Designing an Antibody Against DVL-1, Edit by Edit

The target is the human protein DVL-1, a Dishevelled family member that relays Wnt signals inside cells. The stretch used here is its PDZ domain, a small fold that typically grips the tails of partner proteins in a groove.

Target sequence: GPLGSDHSLNIVTVTLNMERHHFLGISIVGQSNDRGDGGIYIGSIMKGGAVAADGRIEPGDMLLQVNDVNFENMSNDDAVRVLREIVSQTGPISLTVAKATD

The binder is an antibody Fv, one heavy and one light variable domain. Starting design, heavy then light: VH: QVQLQESGPGLVKPSETLSLTCTVSGYSIEEIDLLGWIRQPPGKGLEWIGSIYVFGRENYNPSLKTRVTISVDTSKNQFSLKLSSVTAADTAVYYCARADTIRYGDISYYKLSFDIWGQGTMVTVSS VL: QSALTQPPSASGSPGQSVTISCTGTSSDSERYFSVSWYQQHPGKAPKLMIYEDSKRPSGVPDRFSGSKSGNTASLTVSGLQAEDEADYYCSSWDRLLRAVFGGGTKLTVL

Predicted complex (target, then binder):
């Protein structure tokens, strides 16, 4: 996983109320590795969506969790499938990311 | 089928601005998330200039960032490159290209590969 | 200079296999995403041959294969044919979605 030894990551959880914006407005990219679990990252943030309006999530951030589903022991394909299922439902969406380090 | 075609002046004087347009046909530019410009000096390799997310923001090669602007005109189904203060080192074939994406409802997955390229246009910087 | 290093040339006889390396794609650093490979014949635009390290677009023959191990991605061309003579470029993207190309490899079919 993205957590190393005992040093902390910059982890942010954003809860998006989908009443005002009807879509997330993100593109994602998967990090490759030979196990298929290299992680899912925010690629771009589209104007007019809920993520852009909130402003805390940025391109390059690693997506760690959506609502109650943590991706830590999950393949990239399974994480994308879960994300797709959650965004198709009604209600608020919570995104937990590890902020990109400079 | 999606096609990309570069257009613009083939000759630009030093210190002036190189300006190119990529016209997209067979597909609405509003459905293409990531569009790029790549150049190749004669006899040399490919160099990424920058990319634009159609409803987002631009990313540029750090070595060119201060001189480059990429923009989109959705009403004309076009995107553009401007490179200011050109020198002979900017002489190259310029390509526009599309990076492939997969749509999953209101999110997109980037494949990060340029699967469609224009045929390229030669731009010479000379007095 | 390019962050992805390729040999400047490679060669093989018809029917043989040739492997072109692309170094700087370390999975340990996690600084670059998946690798793509492009073929370019003289005077033509590049053509995508491999994406996501090892996948082939429709229409690319299965004698072109890609792999990635540690810091190195590889393109293998088996059953070499005269038309495989071209320049080959690897490419990848950093986490800020800035693309980089390798310096290119001229493949000669002897």
């Amino acid at each position: 996983g993205p957590l190393g030894s005992d040093h902390s990551l910059n982890i942010v959880t954003v809860t998006l109320n989908m009443e005002r914006h009807h879509f997330l407005g993100i593109s994602i990219v998967g990090q490759s590795n030979d196990r298929g679990d290299g992680g899912i990252y925010i690629g771009s943030i589209m104007k007019g969506g809920a993520v852009a309006a909130d402003g805390r999530i940025e391109p390059g951030d690693m997506l760690l969790q959506v609502n109650d589903v943590n991706f830590e022991n999950m393949s990239n394909d399974d994480a994308v499938r879960v994300l797709r299922e959650i965004v198709s439902q009604t209600g608020p969406i919570s995104l937990t990311v590890a902020k990109a380090t400079d | 089928q999606v096609q990309l075609q570069e257009s613009g002046p083939g000759l630009v004087k030093p210190s002036e601005t190189l300006s190119l347009t990529c016209t997209v046909s067979g597909y609405s530019i509003e459905e293409i998330d990531l569009l790029g410009w790549i150049r190749q000096p004669p006899g040399k390799g490919l160099e990424w200039i920058g990319s634009i997310y159609v409803f987002g923001r631009e990313n540029y090669n750090p070595s060119l960032k201060t001189r480059v602007t990429i923009s989109v005109d959705t009403s004309k189904n076009q995107f553009s490159l401007k490179l200011s203060s050109v020198t002979a080192a900017d002489t190259a074939v310029y390509y526009c290209a599309r990076a492939d994406t997969i749509r999953y409802g209101d999110i997109s997955y980037y494949k990060l590969s340029f699967d469609i390229w224009g045929q390229g246009t030669m731009v010479t910087v000379s007095s | 200079q390019s962050a992805l290093t390729q040999p400047p040339s490679a060669s093989g006889s018809p029917g043989q296999s040739v492997t072109i390396s692309c170094t700087g794609t370390s999975s340990d650093s996690e600084r670059y995403f998946s690798v793509s490979w492009y073929q370019q014949h003289p005077g033509k635009a590049p053509k995508l041959m491999i994406y996501e390290d090892s996948k082939r677009p429709s229409g690319v023959p299965d004698r072109f294969s890609g792999s990635k191990s540690g810091n190195t991605a590889s393109l293998t061309v088996s059953g070499l044919q005269a038309e495989d003579e071209a320049d080959y470029y690897c490419s990848s993207w950093d986490r800020l979605l800035r693309a980089v190309f390798g310096g290119g490899t001229k493949l000669t079919v002897l």

Residues are numbered sequentially along each chain shown, not by an antibody scheme. The site is that groove: a strand running from DVL-1 I26 to Q31, a facing helix with V80, L83, R84 and V87, and neighboring loops. In the starting design, heavy CDR-H3 lies along the strand, while the light chain covers the end near V29, Q31 and Y41.

Everything below, structures and outcomes alike, is computed from predicted complexes and not measured in a laboratory. Each trial is compared with the reference, the best design so far, and edits join it only where the text says so.

1. What happens to the starting design with heavy R57Y, Y104K and Y109I plus light S34N? Prediction: the set is predicted to be very harmful. Heavy Y109 had packed on DVL-1 I28, V29, G30 and V80 and hydrogen-bonded to the backbone of G30, while Y104 packed on V80 and R84. The edited complex has no dependable arrangement, so new contacts cannot be read. One likely factor is K104, which brings positive charge towards R84.

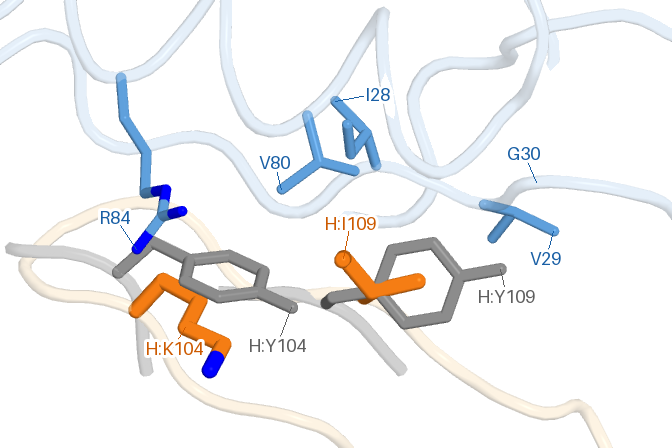
Heavy Y109I and Y104K near DVL-1 I28, V29, G30, V80 and R84, with old side chains in gray, new ones in orange and the target in blue. Each close-up shows one of several predicted models, with close polar atoms joined by dashes; only those that persist from model to model count as bonds in the text.

2. Can the starting design take heavy Y109V with light F33Q and R95V? Prediction: these edits are predicted to destabilize the complex strongly. In CDR-L1, light F33 had packed on DVL-1 V29, G30, Q31 and Y41; in CDR-L3, R95 had packed on and hydrogen-bonded to Y41. Once again no reliable pose emerges. Q33 is more polar than the ring it replaces, and V95 cannot hydrogen-bond through its side chain, which may both contribute.

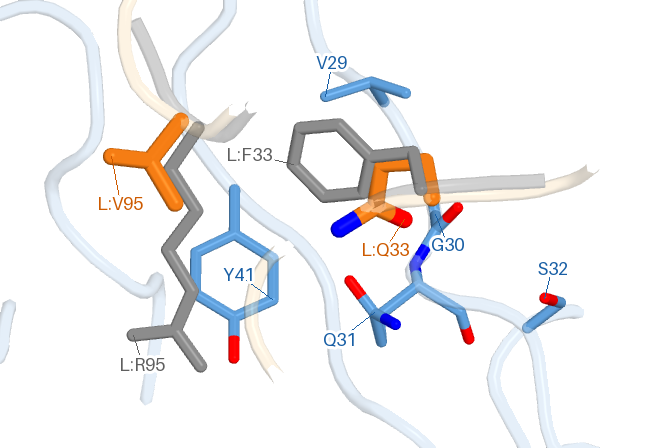
Light F33Q and R95V, laid onto the earlier design's pose, near DVL-1 V29, G30, Q31, S32 and Y41.

3. How does the starting design respond to heavy L112F, light S34A and light L96I? Prediction: the trio is predicted to be harmful. The contacts do not show why. Heavy F112, in CDR-H3, still packs on DVL-1 V29 as L112 did, and I96 grazes P59 and G60, where L96 had no steady contact. A34 loses only a slight touch on S32. Heavy I107 and light R95 even gain packing, on V87 and A100.

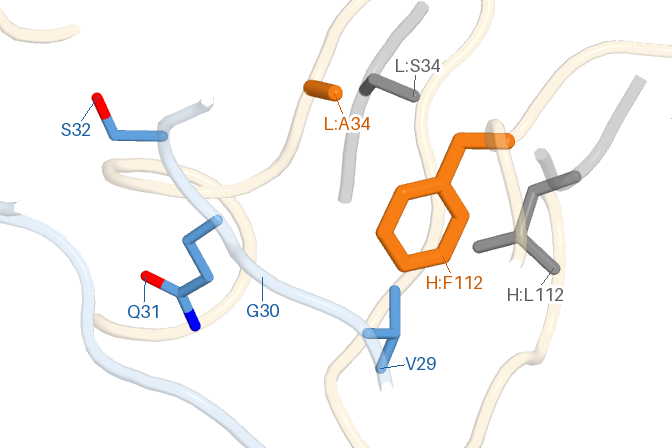
Heavy L112F and light S34A near DVL-1 V29, G30, Q31 and S32.

4. What do heavy S108N, heavy Y110G and light L97Y do together? Prediction: they are predicted to destabilize the complex, despite several new contacts. N108 adds a hydrogen bond to DVL-1 S27, and Y97 packs more widely, on V29, I42 and G43. But G110 keeps only its backbone pairing with I28, losing the contacts Y110 made with S27, G43 and S44. Losing that whole side chain may outweigh the gains, though the trial cannot separate the edits.

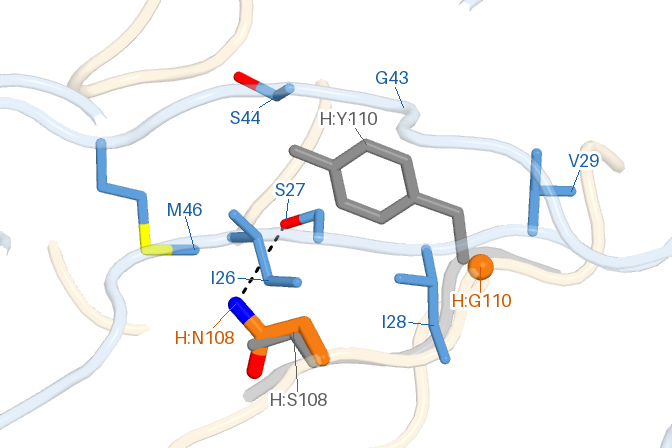
Heavy S108N and Y110G near DVL-1 I26, S27, I28, V29, G43, S44 and M46.

5. Does the starting design tolerate heavy D33N, Y104D and D106V with light E30Y? Prediction: the combination is predicted to be severely harmful. Heavy D106, in CDR-H3, had packed on DVL-1 F23 and hydrogen-bonded to the backbone of L24, and V106 has no side-chain group for that bond. D104 puts a charge where tyrosine had packed on V80. Either could matter, but the pose is too uncertain to tell.

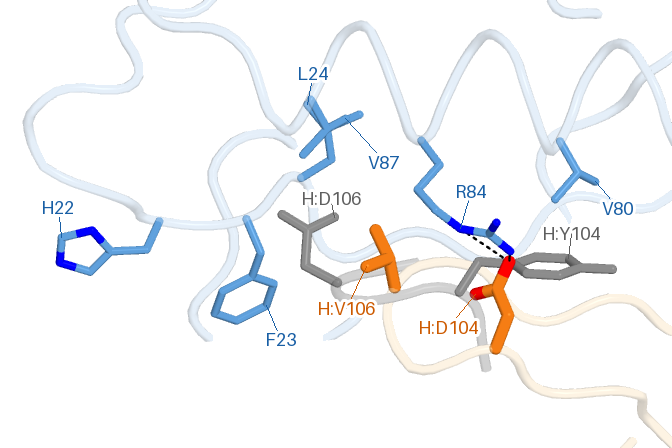
Heavy D106V and Y104D near DVL-1 H22, F23, L24, V80, R84 and V87.

6. What follows from heavy G56L, heavy Y109N, light S34G and light D53N? Prediction: a large loss of stability is predicted for the complex. Y109 again gives up its broad packing on the DVL-1 strand and on V80, this time for a small polar side chain. Light D53, in CDR-L2, had hydrogen-bonded to S32. No trustworthy arrangement appears, so the loss is shared among four edits, with the missing ring at 109 a plausible contributor.

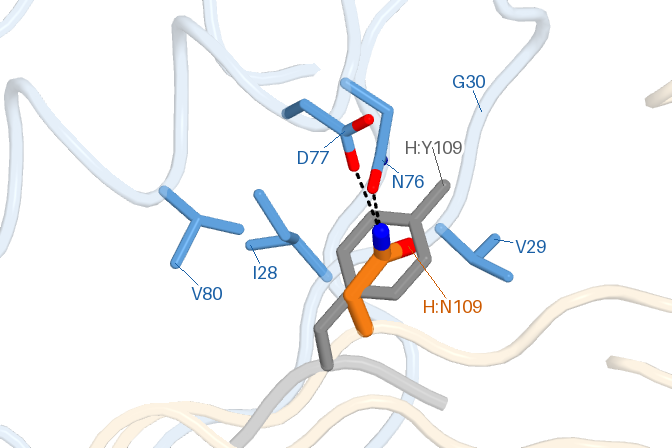
Heavy Y109N near DVL-1 I28, V29, G30, N76, D77 and V80.

7. Would histidine serve at the same position, in heavy Y109H with light F33P? Prediction: the pair is predicted to be very harmful. Histidine is still aromatic, but it is smaller and more polar than tyrosine, perhaps a poorer match for DVL-1 I28, V29 and V80. P33 also removes the phenylalanine ring from CDR-L1 and may stiffen the loop. With no stable pose predicted, neither edit can be singled out.

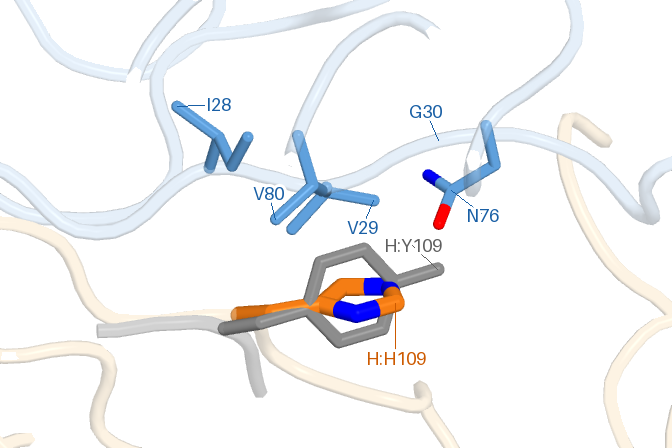
Heavy Y109H near DVL-1 I28, V29, G30, N76 and V80.

8. How do heavy D33V, light Y32M and light L97H fare on the starting design? Prediction: they are predicted to destabilize the complex badly. Light L97, in CDR-L3, had packed on DVL-1 G43, and light Y32 had made a hydrogen bond to Q31 through its own backbone; heavy D33 only brushed S27. H97 is more polar than leucine, which may suit this contact less well. The pose is again unreliable, so the cause stays open.

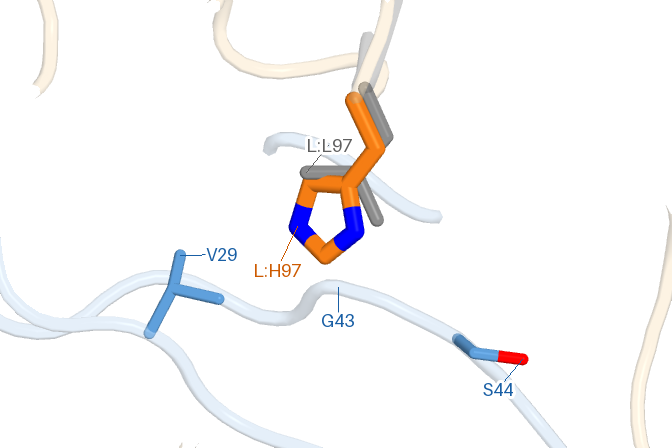
Light L97H near DVL-1 V29, G43 and S44.

9. What changes with heavy Y104F and heavy I107V, both in CDR-H3? Prediction: the pair is predicted to be helpful, and both edits join the reference. F104 keeps its packing on DVL-1 V80 and R84 and adds L83. V107 shifts from I26 and L83 to L24 and I26, and neighboring D106 gains a hydrogen bond to the backbone of G25. Y109 and Y110 lose some contacts. A likely reason is that F104, without tyrosine's hydroxyl, suits the greasy helix face.

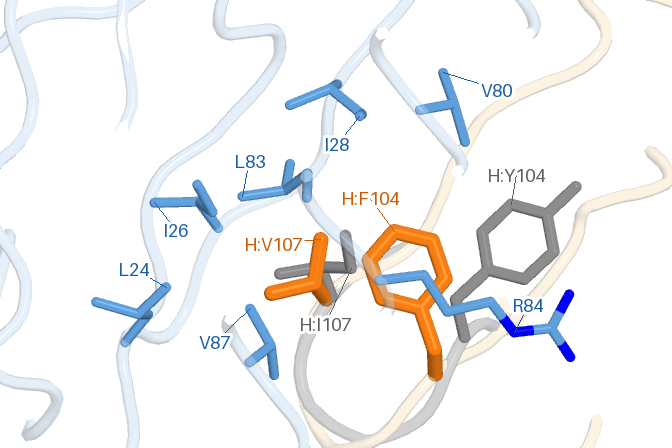
Heavy Y104F and I107V near DVL-1 L24, I26, I28, V80, L83, R84 and V87.

10. Can this reference accept heavy F55Y and D106W? Prediction: the two are predicted to be harmful. Y55, in CDR-H2, packs on DVL-1 M46, which F55 had only grazed. W106 still packs on F23 but drops D106's hydrogen bonds to the backbone of L24 and G25. Losing those polar contacts probably costs more than the added bulk returns.

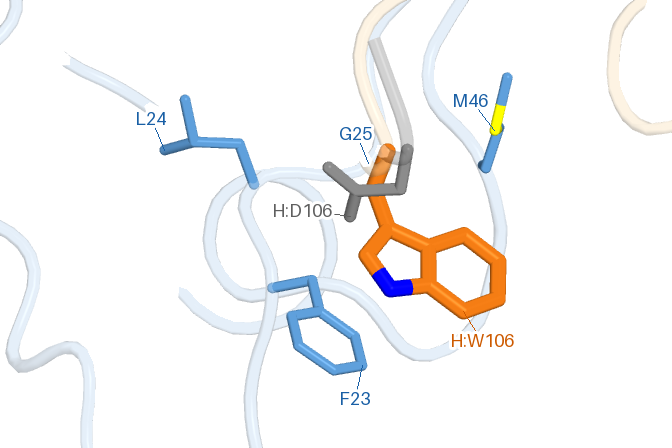
Heavy D106W near DVL-1 F23, L24, G25 and M46.

11. What do heavy Y53N, R57P and Y109K do alongside light S34Q? Prediction: the set is predicted to destabilize the complex strongly. This time the pose can be read. K109 forms a salt bridge with DVL-1 D77 but gives up all of Y109's packing on I28, V29, G30 and V80. N53 and P57 make no steady contact, while Q34 packs on S32. The new salt bridge seemingly does not repay the lost nonpolar contact.

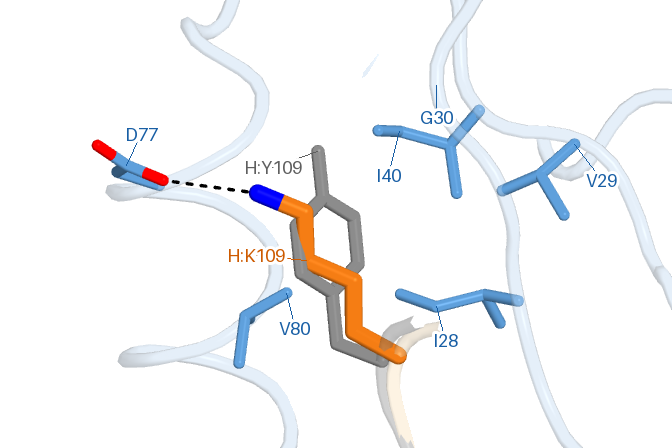
Heavy Y109K near DVL-1 I28, V29, G30, I40, D77 and V80.

12. Do light S29V, S34G and W93F matter, given how little these residues touch the target? Prediction: together they are predicted to be very harmful. The contacts offer little explanation: V29 and F93 have no steady contact, as before, and G34 still grazes DVL-1 S32. Heavy D106 loses its hydrogen bond to the backbone of G25, yet heavy A-strand neighbors S108 and Y110 gain contacts. The cause may lie within the antibody itself, but that is a guess.

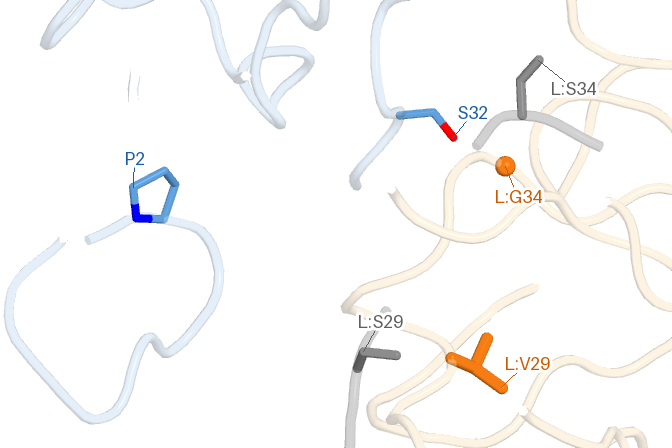
Light S34G and S29V near DVL-1 P2 and S32.

13. How does heavy S108T with heavy L112Y compare with the reference? Prediction: this pair is predicted to be strongly destabilizing. T108 keeps its backbone pairing with DVL-1 I26 and I28 and adds packing on S27. Y112, however, merely grazes V29, on which L112 had packed. Swapping a nonpolar side chain for a bulkier one with a hydroxyl may be the problem, though the size of the drop is not fully explained.

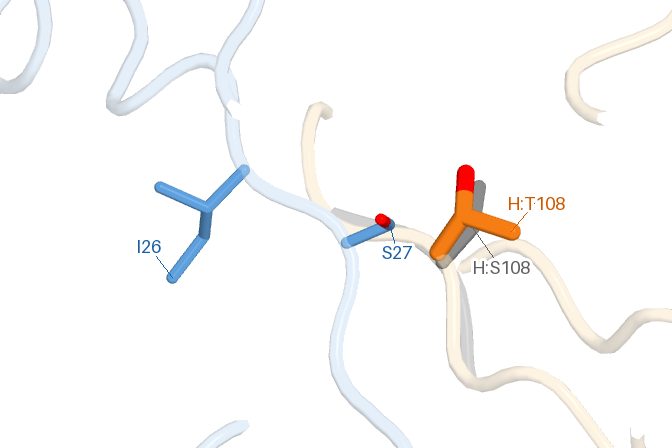
Heavy S108T near DVL-1 I26 and S27.

14. What if heavy F55L and D106L come with light D28F? Prediction: they are predicted to be harmful. L106 still packs on DVL-1 F23 but cannot make D106's side-chain hydrogen bonds to the backbone of L24 and G25, a plausible cost. L55 gains a backbone pairing with K47, F28 reaches nothing, and light K68 loses its hydrogen bond to S32.

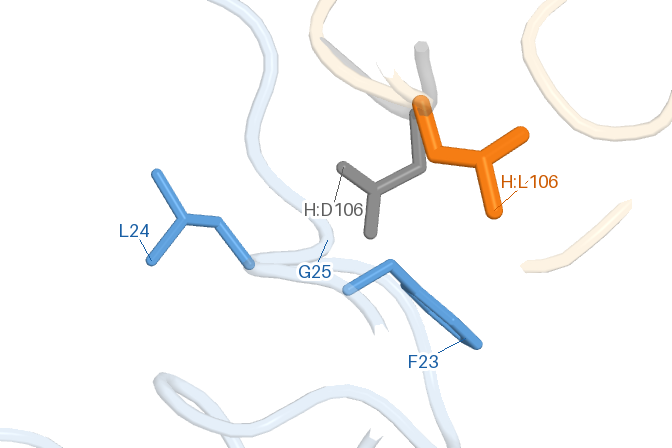
Heavy D106L near DVL-1 F23, L24 and G25.

15. What do heavy S108A, light S29V and light L96F bring? Prediction: the trio is predicted to stabilize the complex, and all three edits enter the reference. A108 keeps the backbone pairing with DVL-1 I26 and I28 and now packs on S27. A small nonpolar side chain probably fits well here. V29 and F96 show no steady contact, so their share is unclear. S29V also appeared in trial 12, so it is not harmful in every setting.

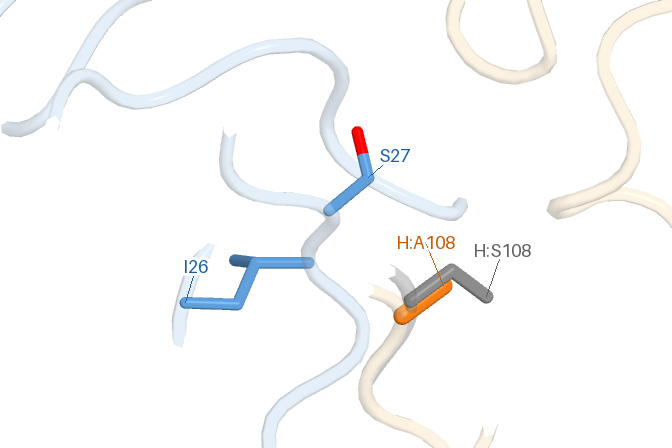
Heavy S108A near DVL-1 I26 and S27.

16. Can heavy D106L work when paired with heavy V107A? Prediction: the two are predicted to be very harmful. L106 packs on DVL-1 F23 and M46 but loses the hydrogen bond to the backbone of L24. A107 only grazes I26, where V107 had packed on both L24 and I26. The shorter side chain probably leaves too little nonpolar contact, on top of the lost polar one.

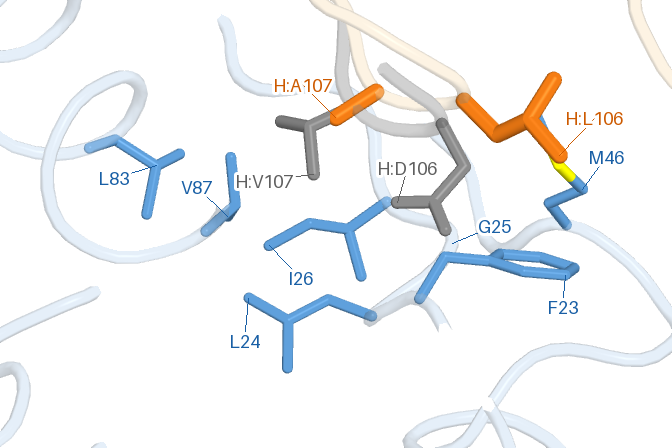
Heavy D106L and V107A near DVL-1 F23, L24, G25, I26, M46, L83 and V87.

17. Is there room for more bulk, with heavy I102Y, V107I and A108Y? Prediction: the three are predicted to destabilize the complex strongly. I107 packs on DVL-1 I28, L83 and V87 instead of L24 and I26. Y108 keeps its pairing with I28 but loses the one with I26, and F104 no longer packs on L83 or V87. The larger side chains may disturb the strand pairing, though no edit is isolated.

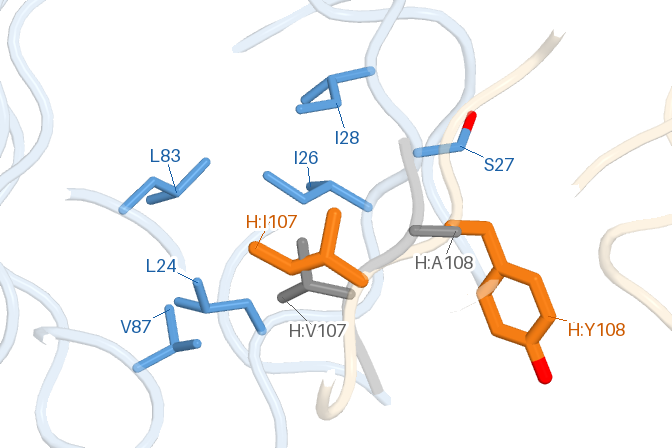
Heavy V107I and A108Y near DVL-1 L24, I26, S27, I28, L83 and V87.

18. What happens with heavy I32L, R57Y and Y110N plus light F33L? Prediction: the four are predicted to be helpful, and all are carried forward. Y57 now packs on DVL-1 S44 and P59, while L33 packs on V29, Q31 and Y41 and pairs backbone to backbone with S32. N110 gives up Y110's packing but hydrogen-bonds to S27 and keeps its pairing with I28. Wider CDR-H2 contact, including Y53 and F55, probably contributes.

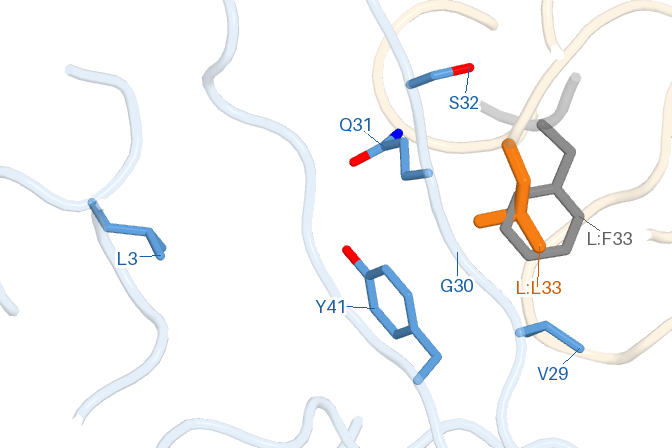
Light F33L near DVL-1 L3, V29, G30, Q31, S32 and Y41.

That last reference is the overall best, and it is predicted to be far better than the starting design.

Final design, heavy then light: VH: QVQLQESGPGLVKPSETLSLTCTVSGYSIEELDLLGWIRQPPGKGLEWIGSIYVFGYENYNPSLKTRVTISVDTSKNQFSLKLSSVTAADTAVYYCARADTIRFGDVAYNKLSFDIWGQGTMVTVSS VL: QSALTQPPSASGSPGQSVTISCTGTSSDVERYLSVSWYQQHPGKAPKLMIYEDSKRPSGVPDRFSGSKSGNTASLTVSGLQAEDEADYYCSSWDRFLRAVFGGGTKLTVL

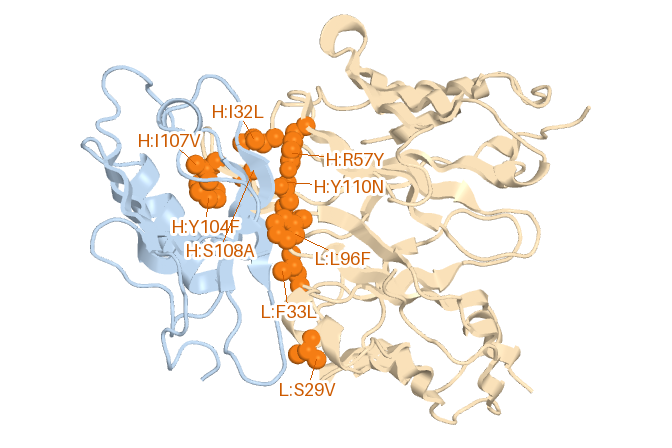
The whole final complex, with DVL-1 in pale blue, the antibody in pale orange and the side chains that differ from the start as orange spheres.

What does this target want from a binder? The predictions favor a CDR-H3 that pairs with the strand through its backbone and fills the groove with nonpolar side chains. At heavy 104, they favor phenylalanine against V80, L83 and R84; the sets with lysine or aspartate there fared badly. Heavy 107 favors valine, and heavy 108 a small alanine. Heavy 109 is best left as tyrosine: five replacements all came in losing sets, although never alone.

Heavy D106 is also worth keeping, since valine, tryptophan and leucine all appeared in losing sets. In the final model it packs on F23 and pairs through its backbone with G25 and I26. Heavy L112 and light L97 supply nonpolar contact near V29, and their tested replacements did not help.

Around this core, the predictions favor tyrosine at heavy 57, over S44 and P59, and leucine at light 33, against V29, Q31 and Y41. Light R95 reaches Y41, G60 and A100, and light K55 forms a salt bridge with D77. What to avoid is charge against the helix's nonpolar face, extra bulk beside the strand, and trading broad packing for a single polar contact. Because edits came in groups, these remain leads to test, not rules.